An arginine at the end of the last helix was the most distinctive residue of the site, a long, charged side chain beside a largely hydrophobic stretch of helix and strand. It belonged to the target, an AMP-binding enzyme from Actinomycetes, possibly represented here by a single domain. Every structure and binding outcome below came from computation rather than experiment.

Target sequence: MIIRGGENIYPKEIEDVLVGDPAVLEAAVIGVPDETWGEVVVAYVQPRPGRTVDPTALRELCAHSLTGFKRPTAFFVVEALAKNAVGKIDKVSLRAAHAELSARS

Starting binder, a 120-residue nanobody: QVQLQESGGGLVQPGGSLRLSCTASESLSLIILIGWYRQISGKERELVARISTAGSRTDYSDSVKGRFTITRDNTKNTVYLQMNSLKRGDTAVYYCNAAYIAYNRPTDIWGQGTQVTVSS

The two are predicted to dock like this:
């Protein structure tokens, strides 16, 4: 669960919208720290093999399907999303990696 | 792998201006942080300016605030460093850096560097 400006946001709802794009293989939605909102929503998207994902198309898809505060502020296209030992996307390592980069000064 | 190509360095007099360019071989949508570091001879590489792709955050070192401006052009996969009011102390090799996530791990890529020399 992500909390943005006191509002509850559930990553699965957003991930289900994103995988509706035929170029998307998998999506991982995480909350990241934000000075104004507490957290903001970002999306990591892995394209299907041989396909290209257009972040503008993803933004439009989210605008049609989700209330404004639930929409990701950024869409990052990645070659692969690492899995944990049970075969699910490892959001713990993904969030840790994002936090490490975001904390740089 | 992302590759970075810098350009725009050179020789300039104190008080002058230069604009550095850094072009990524891949879309900036892969990149979480992109910016410029510099290495002054005999010193460690230090941050100059950096832009985040999420939250629109821009960071500047105290030594360049008010004089340098970083901007980005997503359509050209390029970031720019406008350097105004240059001082002799700004003489350094300037490196572009991109930080992104590969396989859920932080990854850094560096350009080859471009020399900026401020001398009368």
């Amino acid at each position: 669960m992500i909390i943005r400006g006191g509002e509850n946001i559930y990553p699965k709802e957003i991930e289900d919208v994103l995988v509706g794009d035929p170029a998307v293989l998998e999506a991982a939605v995480i909350g990241v720290p934000d000075e104004t909102w507490g957290e903001v929503v970002v999306a990591y998207v892995q394209p299907r093999p041989g396909r290209t994902v257009d972040p503008t198309a993803l933004r439009e898809l989210c605008a049609h399907s989700l209330t404004g505060f639930k929409r990701p502020t950024a869409f990052f296209v990645v070659e692969a999303l690492a899995k944990n030992a049970v075969g699910k996307i490892d959001k713990v390592s993904l969030r840790a990696a994002h936090a490490e980069l975001s904390a740089r000064s | 792998q992302v590759q970075l190509q810098e350009s725009g360095g050179g020789l300039v007099q104190p008080g002058g201006s230069l604009r550095l360019s850094c072009t990524a071989s891949e879309s900036l949508s892969l990149i979480i942080l992109i910016g410029w570091y510099r290495q002054i001879s005999g010193k460690e590489r230090e941050l100059v300016a950096r832009i985040s792709t999420a939250g629109s955050r821009t960071d500047y070192s105290d030594s360049v605030k008010g004089r340098f401006t970083i901007t980005r052009d997503n359509t050209k996969n390029t970031v720019y460093l406008q350097m105004n009011s240059l001082k002799r102390g700004d003489t350094a090799v300037y490196y572009c850096n991109a930080a992104y996530i590969a396989y859920n791990r932080p990854t850094d890529i560096w350009g080859q560097g471009t020399q900026v020399t401020v001398s009368s």

Residues were numbered sequentially along each chain. In the starting model, that arginine, target Arg104, formed a salt bridge with binder Asp108 and accepted backbone hydrogen bonds from Arg50 and Arg57 of CDR2. In CDR1, Leu30, Ile32 and Leu33 lay across target Val77, Phe76 and Leu101. CDR3 ran along the helix, with its Ile101 against target Tyr44, Leu94, Ala97 and His98, and its Asn104 reaching target Ala82, Asp90 and Ser93.

For S29V/L30Y, the model expected binding to rise. Binder Ser29 had only grazed the target, whereas Val29 packed against Pro55 and Val77. Next to it in CDR1, Leu30 had rested on target Val77 alone, and Tyr30 spread over Pro47, Val77, Val78 and Glu79. Broader coverage of the strand probably outweighed the loss of contact between binder Ile101 and target His98, although neither substitution was tested alone. This mutant became the parent sequence.

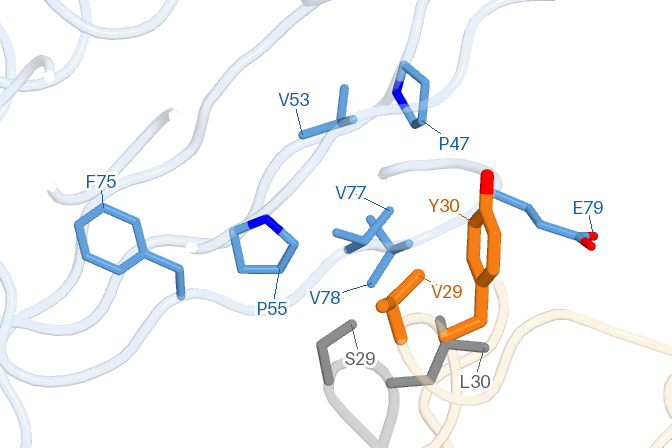
L30Y and S29V are shown near target Pro47, Pro55, Val77 and Glu79, with old side chains gray, new ones orange and target residues blue. Dashes in these pictures mark polar contacts in a single prediction; the description keeps to bonds found in a majority of the models.

With Y30N/I32V in place, the binder was predicted to bind less well than the parent sequence. Asn30 formed a hydrogen bond to the backbone of target Val77 but gave up the tyrosine's packing. Val32 still met target Phe76 and Leu101, while binder Leu33 lost target Arg104. The new hydrogen bond and some added CDR3 packing apparently did not repay these losses.

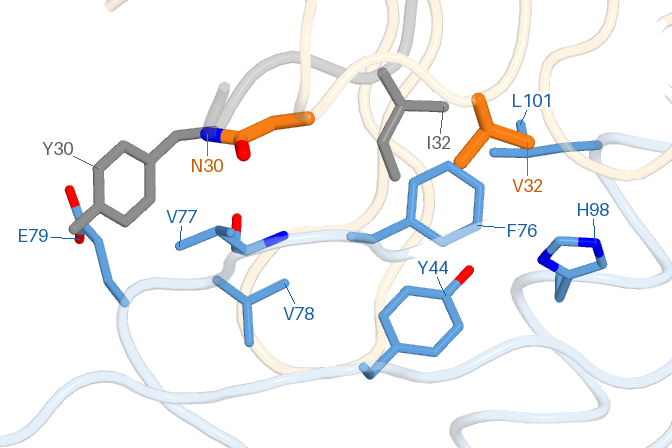
Y30N and I32V are shown with target Phe76, Val77, Glu79 and Leu101.

After V29L/N104T, the predicted affinity was lower. Leu29 lost the valine's fit against target Pro55 and Val77. In CDR3, Asn104 had hydrogen-bonded to target Ser93 and the backbones of Ala82 and Asp90, whereas Thr104 merely rested on Ser93. Threonine was probably too short to span those partners, though either substitution could have contributed.

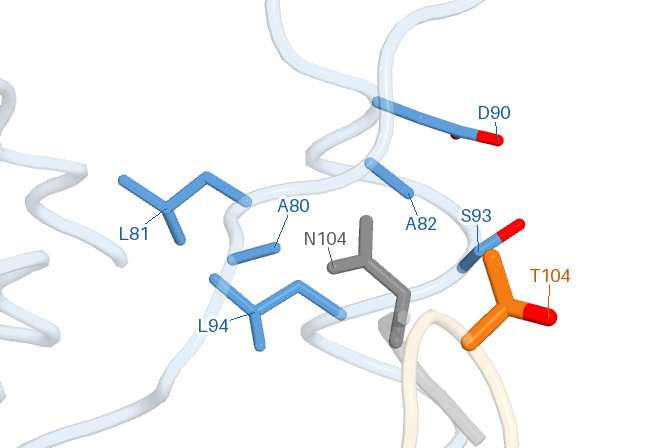
N104T is shown among target Ala82, Asp90, Ser93 and Leu94.

In the modelled complex, N97F/N104Y bound far less favorably than the parent sequence. The mutant could not be placed reliably, so its contacts were unknown. Binder Asn97 had only brushed target Arg104, while binder Asn104 had occupied a close polar niche. A tyrosine ring may have been too large there, but a disruptive phenylalanine at the base of CDR3 could not be excluded.

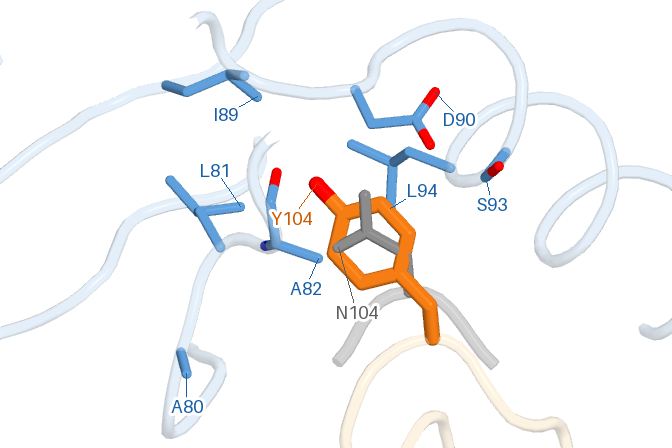
N104Y is shown with target Leu81, Ala82, Ile89, Asp90 and Ser93.

The computed effect of V29D/Y30F was unfavorable for binding. Asp29 stayed against target Pro55 but lost Val77. Phe30 kept target Val77, Val78 and Glu79 but, lacking the hydroxyl, no longer reached Pro47. Thinner CDR1 packing was a plausible cause, with the share of each substitution unresolved.

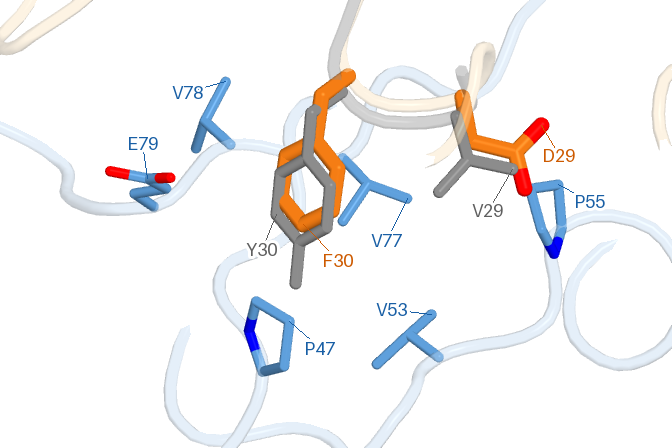
Y30F and V29D are shown beside target Pro47, Pro55, Val77 and Glu79.

For I32Q/A99F, the model expected stronger binding. Gln32 preserved the isoleucine's contacts with target Phe76 and Leu101 and added a hydrogen bond to the Val77 backbone. In CDR3, Ala99 had scarcely reached the target helix, whereas Phe99 lay against Glu100, Leu101 and Arg104, whose aliphatic portions can support a ring. Binder Tyr103 also gained a backbone hydrogen bond with target Ala80. Together these gains seemed to outweigh some packing lost by binder Arg50, Ile101 and Pro106, and both substitutions were carried forward.

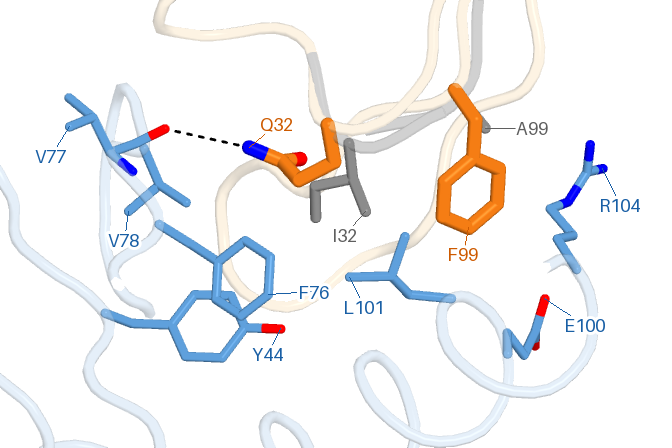
I32Q and A99F are shown with target Phe76, Val77, Glu100, Leu101 and Arg104.

With F99T/I101P/N104I in place, predicted binding was much worse than for the new parent sequence, and no dependable arrangement emerged. The mutant removed the Phe99 ring, the polar group of Asn104, and the Ile101 side chain that by then met target Tyr44, Ala97 and Leu101. Proline may also have distorted CDR3, but these possible causes could not be separated.

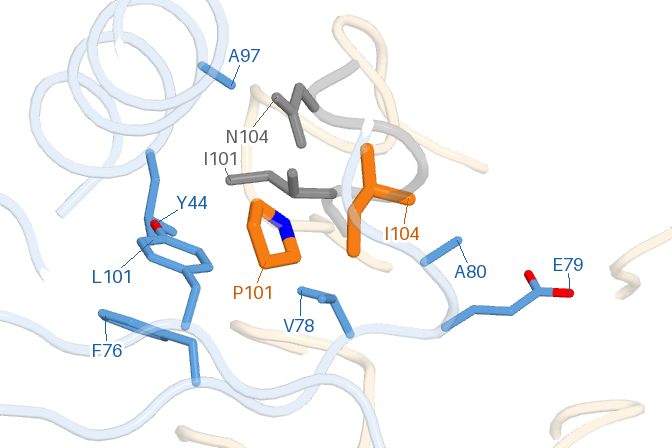
N104I and I101P are laid onto the parent's pose, near target Tyr44, Ala80, Ala97 and Leu101.

After I101Y/N104V/P106R, the computed affinity fell sharply, and the binder's position was again uncertain. Valine could not supply the side-chain hydrogen bonds of binder Asn104. Tyrosine and arginine added bulk where Ile101 and Pro106 had fitted against the target helix, the proline on Ala97 and Glu100. Both crowding and lost hydrogen bonds were possible explanations.

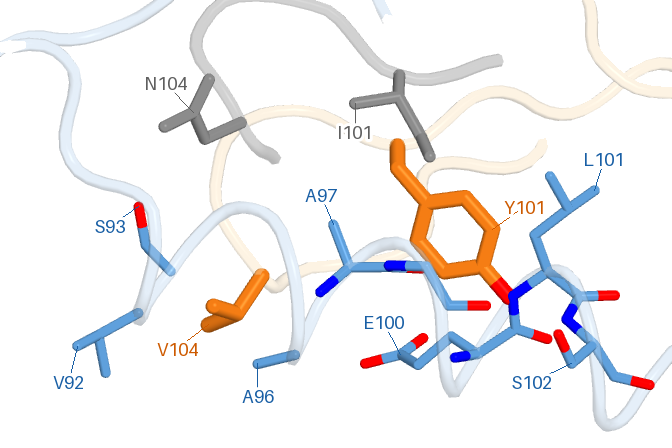
N104V and I101Y are laid onto the parent's pose, beside target Ser93, Ala97, His98 and Leu101.

When modelled with the target, I101W/Y103L/D108T bound far less favorably than the parent sequence. No trustworthy complex was available to explain it. Threonine removed the charge through which binder Asp108 had paired with target Arg104, leucine replaced the ring that had rested on target Ala80, and tryptophan may have overfilled the space held by binder Ile101.

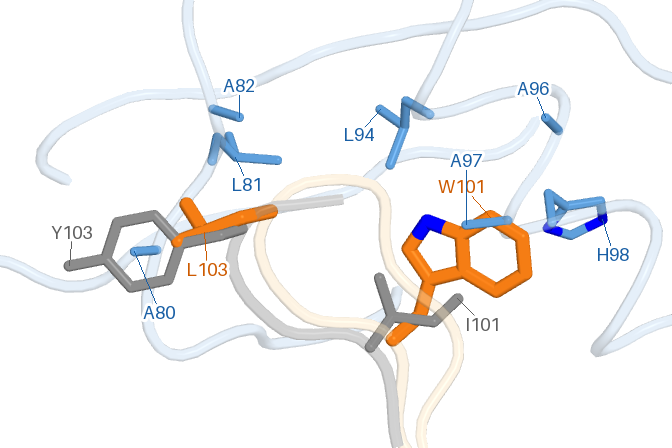
I101W and Y103L are laid onto the parent's pose, with target Ala80, Ala82, Leu94 and Ala97.

The predicted effect of L33W/Y103I was strongly unfavorable. Binder Leu33 had packed against target Leu101 and Arg104, but the larger Trp33 made only glancing contact with Leu101 and Ser105. Ile103 touched target Ala82 in place of Ala80 and lost the backbone hydrogen bond, perhaps because a beta-branched residue altered the loop's shape. Binder Val29 and Gln32 also lost target Pro55 and Phe76, respectively, and binder Glu26 approached the like-charged target Glu79.

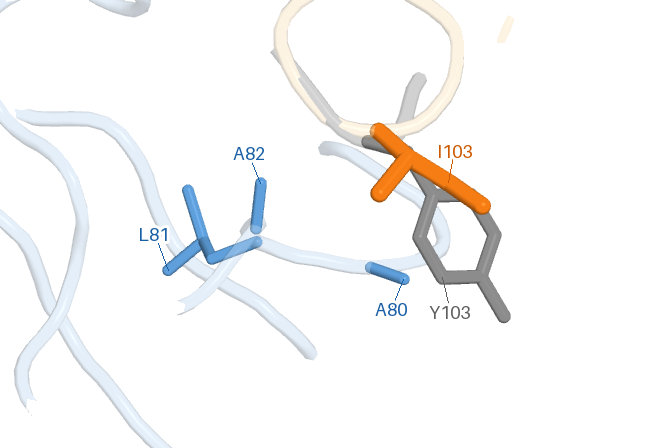
Y103I is shown against target Ala80, Leu81 and Ala82.

For Y30V/N104L, the model expected binding to fall steeply. Val30 retained target Val77 and Val78 but lost Pro47 and Glu79. Leu104 packed widely, against target Leu81, Ala82, Ile89, Asp90, Ser93 and Leu94, yet made none of the asparagine's hydrogen bonds. This suggested that filling the niche was no substitute for satisfying its polar groups, although the lost tyrosine could also have mattered.

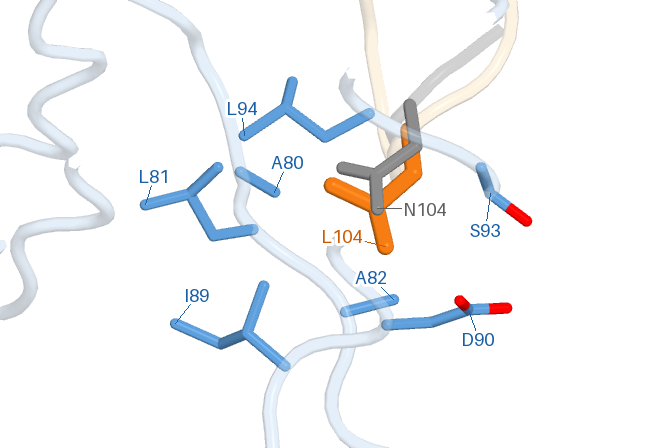
N104L is shown among target Leu81, Ala82, Ile89, Asp90, Ser93 and Leu94.

With V29D/G55D/A102N in place, the binder was predicted to bind better. In CDR3, Ala102 had hardly met the target, whereas Asn102 hydrogen-bonded to the backbone of target Ala80, and neighboring Tyr103 added contact with target Ala82. Position 55 in CDR2 made no lasting contact before or after. Asp29 surrendered the valine's packing, binder Gln32 lost target Phe76, and binder Glu26 moved near target Glu79. The CDR3 gains were the likeliest explanation, though no mutant isolated them. All three substitutions entered the parent sequence.

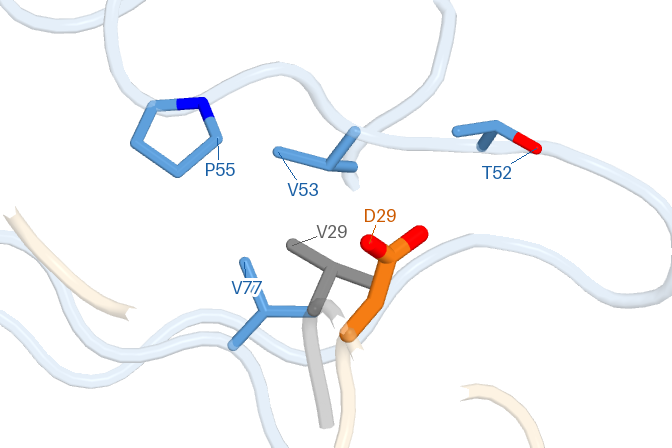
V29D is shown near target Thr52, Val53, Pro55 and Val77.

After R50H/I101V, the modelled affinity was lower. His50 in CDR2 lost the hydrogen bond that the longer arginine had made to the backbone of target Arg104. Val101 held target Ala97 but let go of Tyr44 and Leu101. Both replacements appeared to lack reach, and renewed contact between binder Gln32 and target Phe76 did not compensate.

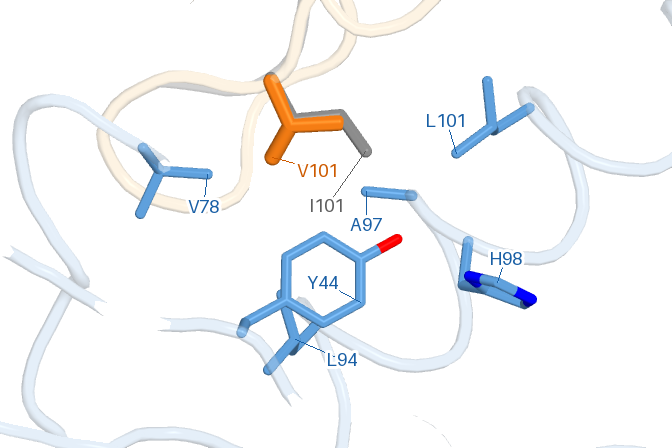
I101V is shown with target Tyr44, Ala97 and Leu101.

In the computed complex, Q32P/L33I/Y103G bound less favorably than the parent sequence. Pro32 met target Phe76 and Leu101 but could not donate a hydrogen bond to Val77, and binder Tyr30 lost target Pro47. Ile33 kept the leucine's partners and added target Ser105. Gly103 preserved the backbone bond to target Ala80 without the tyrosine's packing. The losses presumably exceeded the gains, which included a hydrogen bond from binder Asn97 to target Arg104.

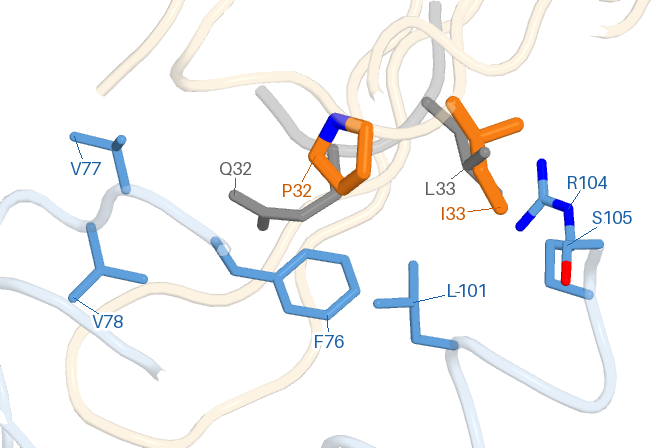
L33I and Q32P are shown beside target Phe76, Val77, Leu101 and Arg104.

The effect of Y30D/P106V was predicted to be unfavorable. Asp30 only skimmed the surface that the tyrosine had covered, and it placed a negative charge near target Glu79. Val106 kept the proline's contacts with target Ala97 and Glu100, making position 30 the likelier cause. Target Arg104 gained hydrogen bonds with binder Tyr37 and Asn97 but also came close to the positive binder Arg50.

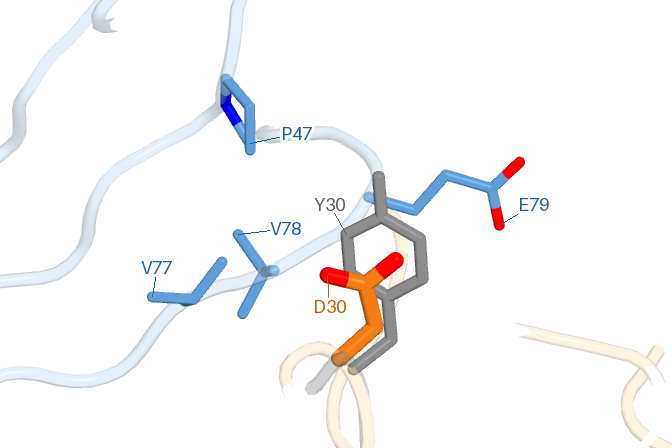
Y30D is shown with target Pro47, Val77, Val78 and Glu79.

For D29Y/F99H/Y103V, the model expected a large drop in binding. Tyr29 gained packing on target Thr52, Asp54 and Pro55 and a hydrogen bond to Asp54. His99 hydrogen-bonded to target Arg104 but lost Glu100. Val103 kept only target Ala82, and both it and binder Asn102 lost their hydrogen bonds to target Ala80. As in the Ile103 mutant, a beta-branched residue coincided with release of Ala80, which may have cost more than the new contacts returned.

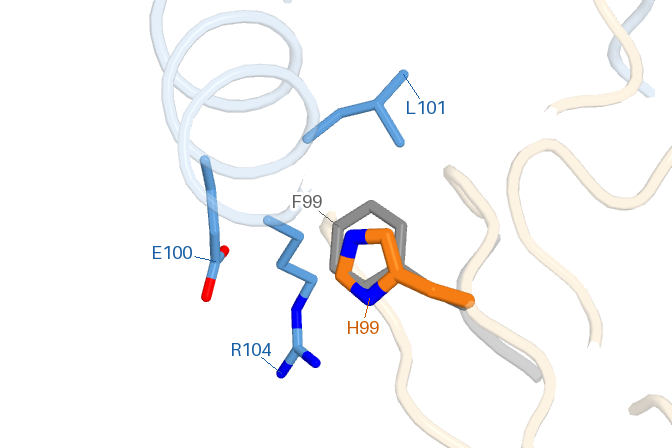
F99H is shown against target Glu100, Leu101 and Arg104.

With R57K/P106L in place, the binder was expected to bind less well. Arg57 in CDR2 had by then only a faint contact with target Ser105, and Lys57 had no stable partner. Leu106 met target Glu100 and Leu101 but left Ala97, while binder Phe99 lost target Glu100 and binder Ile101 gained target Val78. The larger leucine may have disturbed the fit along the helix, though the contacts gave no clear cause.

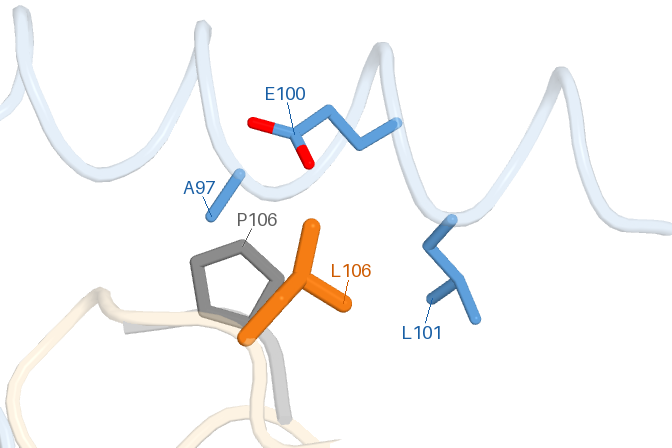
P106L is shown beside target Ala97, Glu100 and Leu101.

The best design overall was therefore the parent sequence established by V29D/G55D/A102N. It differed from the start by S29D/L30Y/I32Q/G55D/A99F/A102N, had a confidently modelled interface, and was predicted to bind far better than the starting nanobody.

Final sequence: QVQLQESGGGLVQPGGSLRLSCTASESLDYIQLIGWYRQISGKERELVARISTADSRTDYSDSVKGRFTITRDNTKNTVYLQMNSLKRGDTAVYYCNAFYINYNRPTDIWGQGTQVTVSS

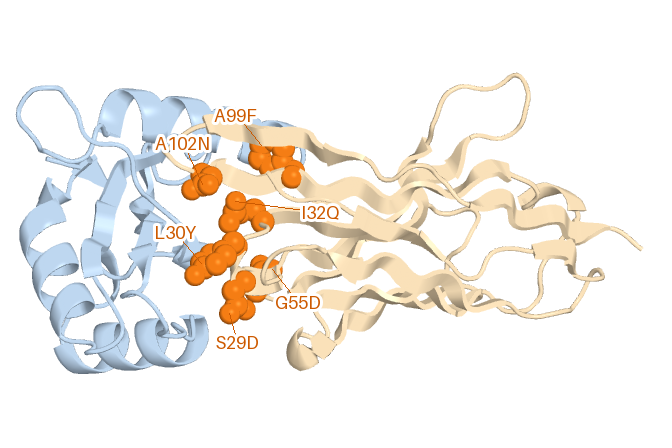
The whole final complex is shown with the target pale blue, the binder pale orange and the side chains that differ from the start as orange spheres.

Taken together, the predictions favored a binder that combined fitted packing with hydrogen bonds to the target's exposed backbone. Because every mutant carried several substitutions, the preferences at single positions remained inferences. Along the target strand, they favored tyrosine at binder position 30, spanning Pro47 and Val77 through Glu79, and glutamine at 32, which could both pack and bond to the Val77 backbone. At the target loops and the start of the helix, they favored small amides at binder positions 102 and 104, with Tyr103 between them paired to target Ala80. Every mutant that replaced binder Asn104 fared worse, whether the replacement was polar, aliphatic or aromatic.

Along the target helix from Ala97 to Arg104, the predictions favored an aromatic ring at binder position 99, medium-sized aliphatic side chains at 33 and 101, and a compact proline at 106, with binder Asp108 and Arg50 holding target Arg104 by its charge and its backbone. Binder positions 29 and 55 carried little of the final interface. The changes to avoid, on these predictions, were smaller side chains at binder position 30, large aromatics at 33 or 101, beta-branched residues at 103, and any trade of the CDR3 hydrogen bonds for extra hydrophobic contact.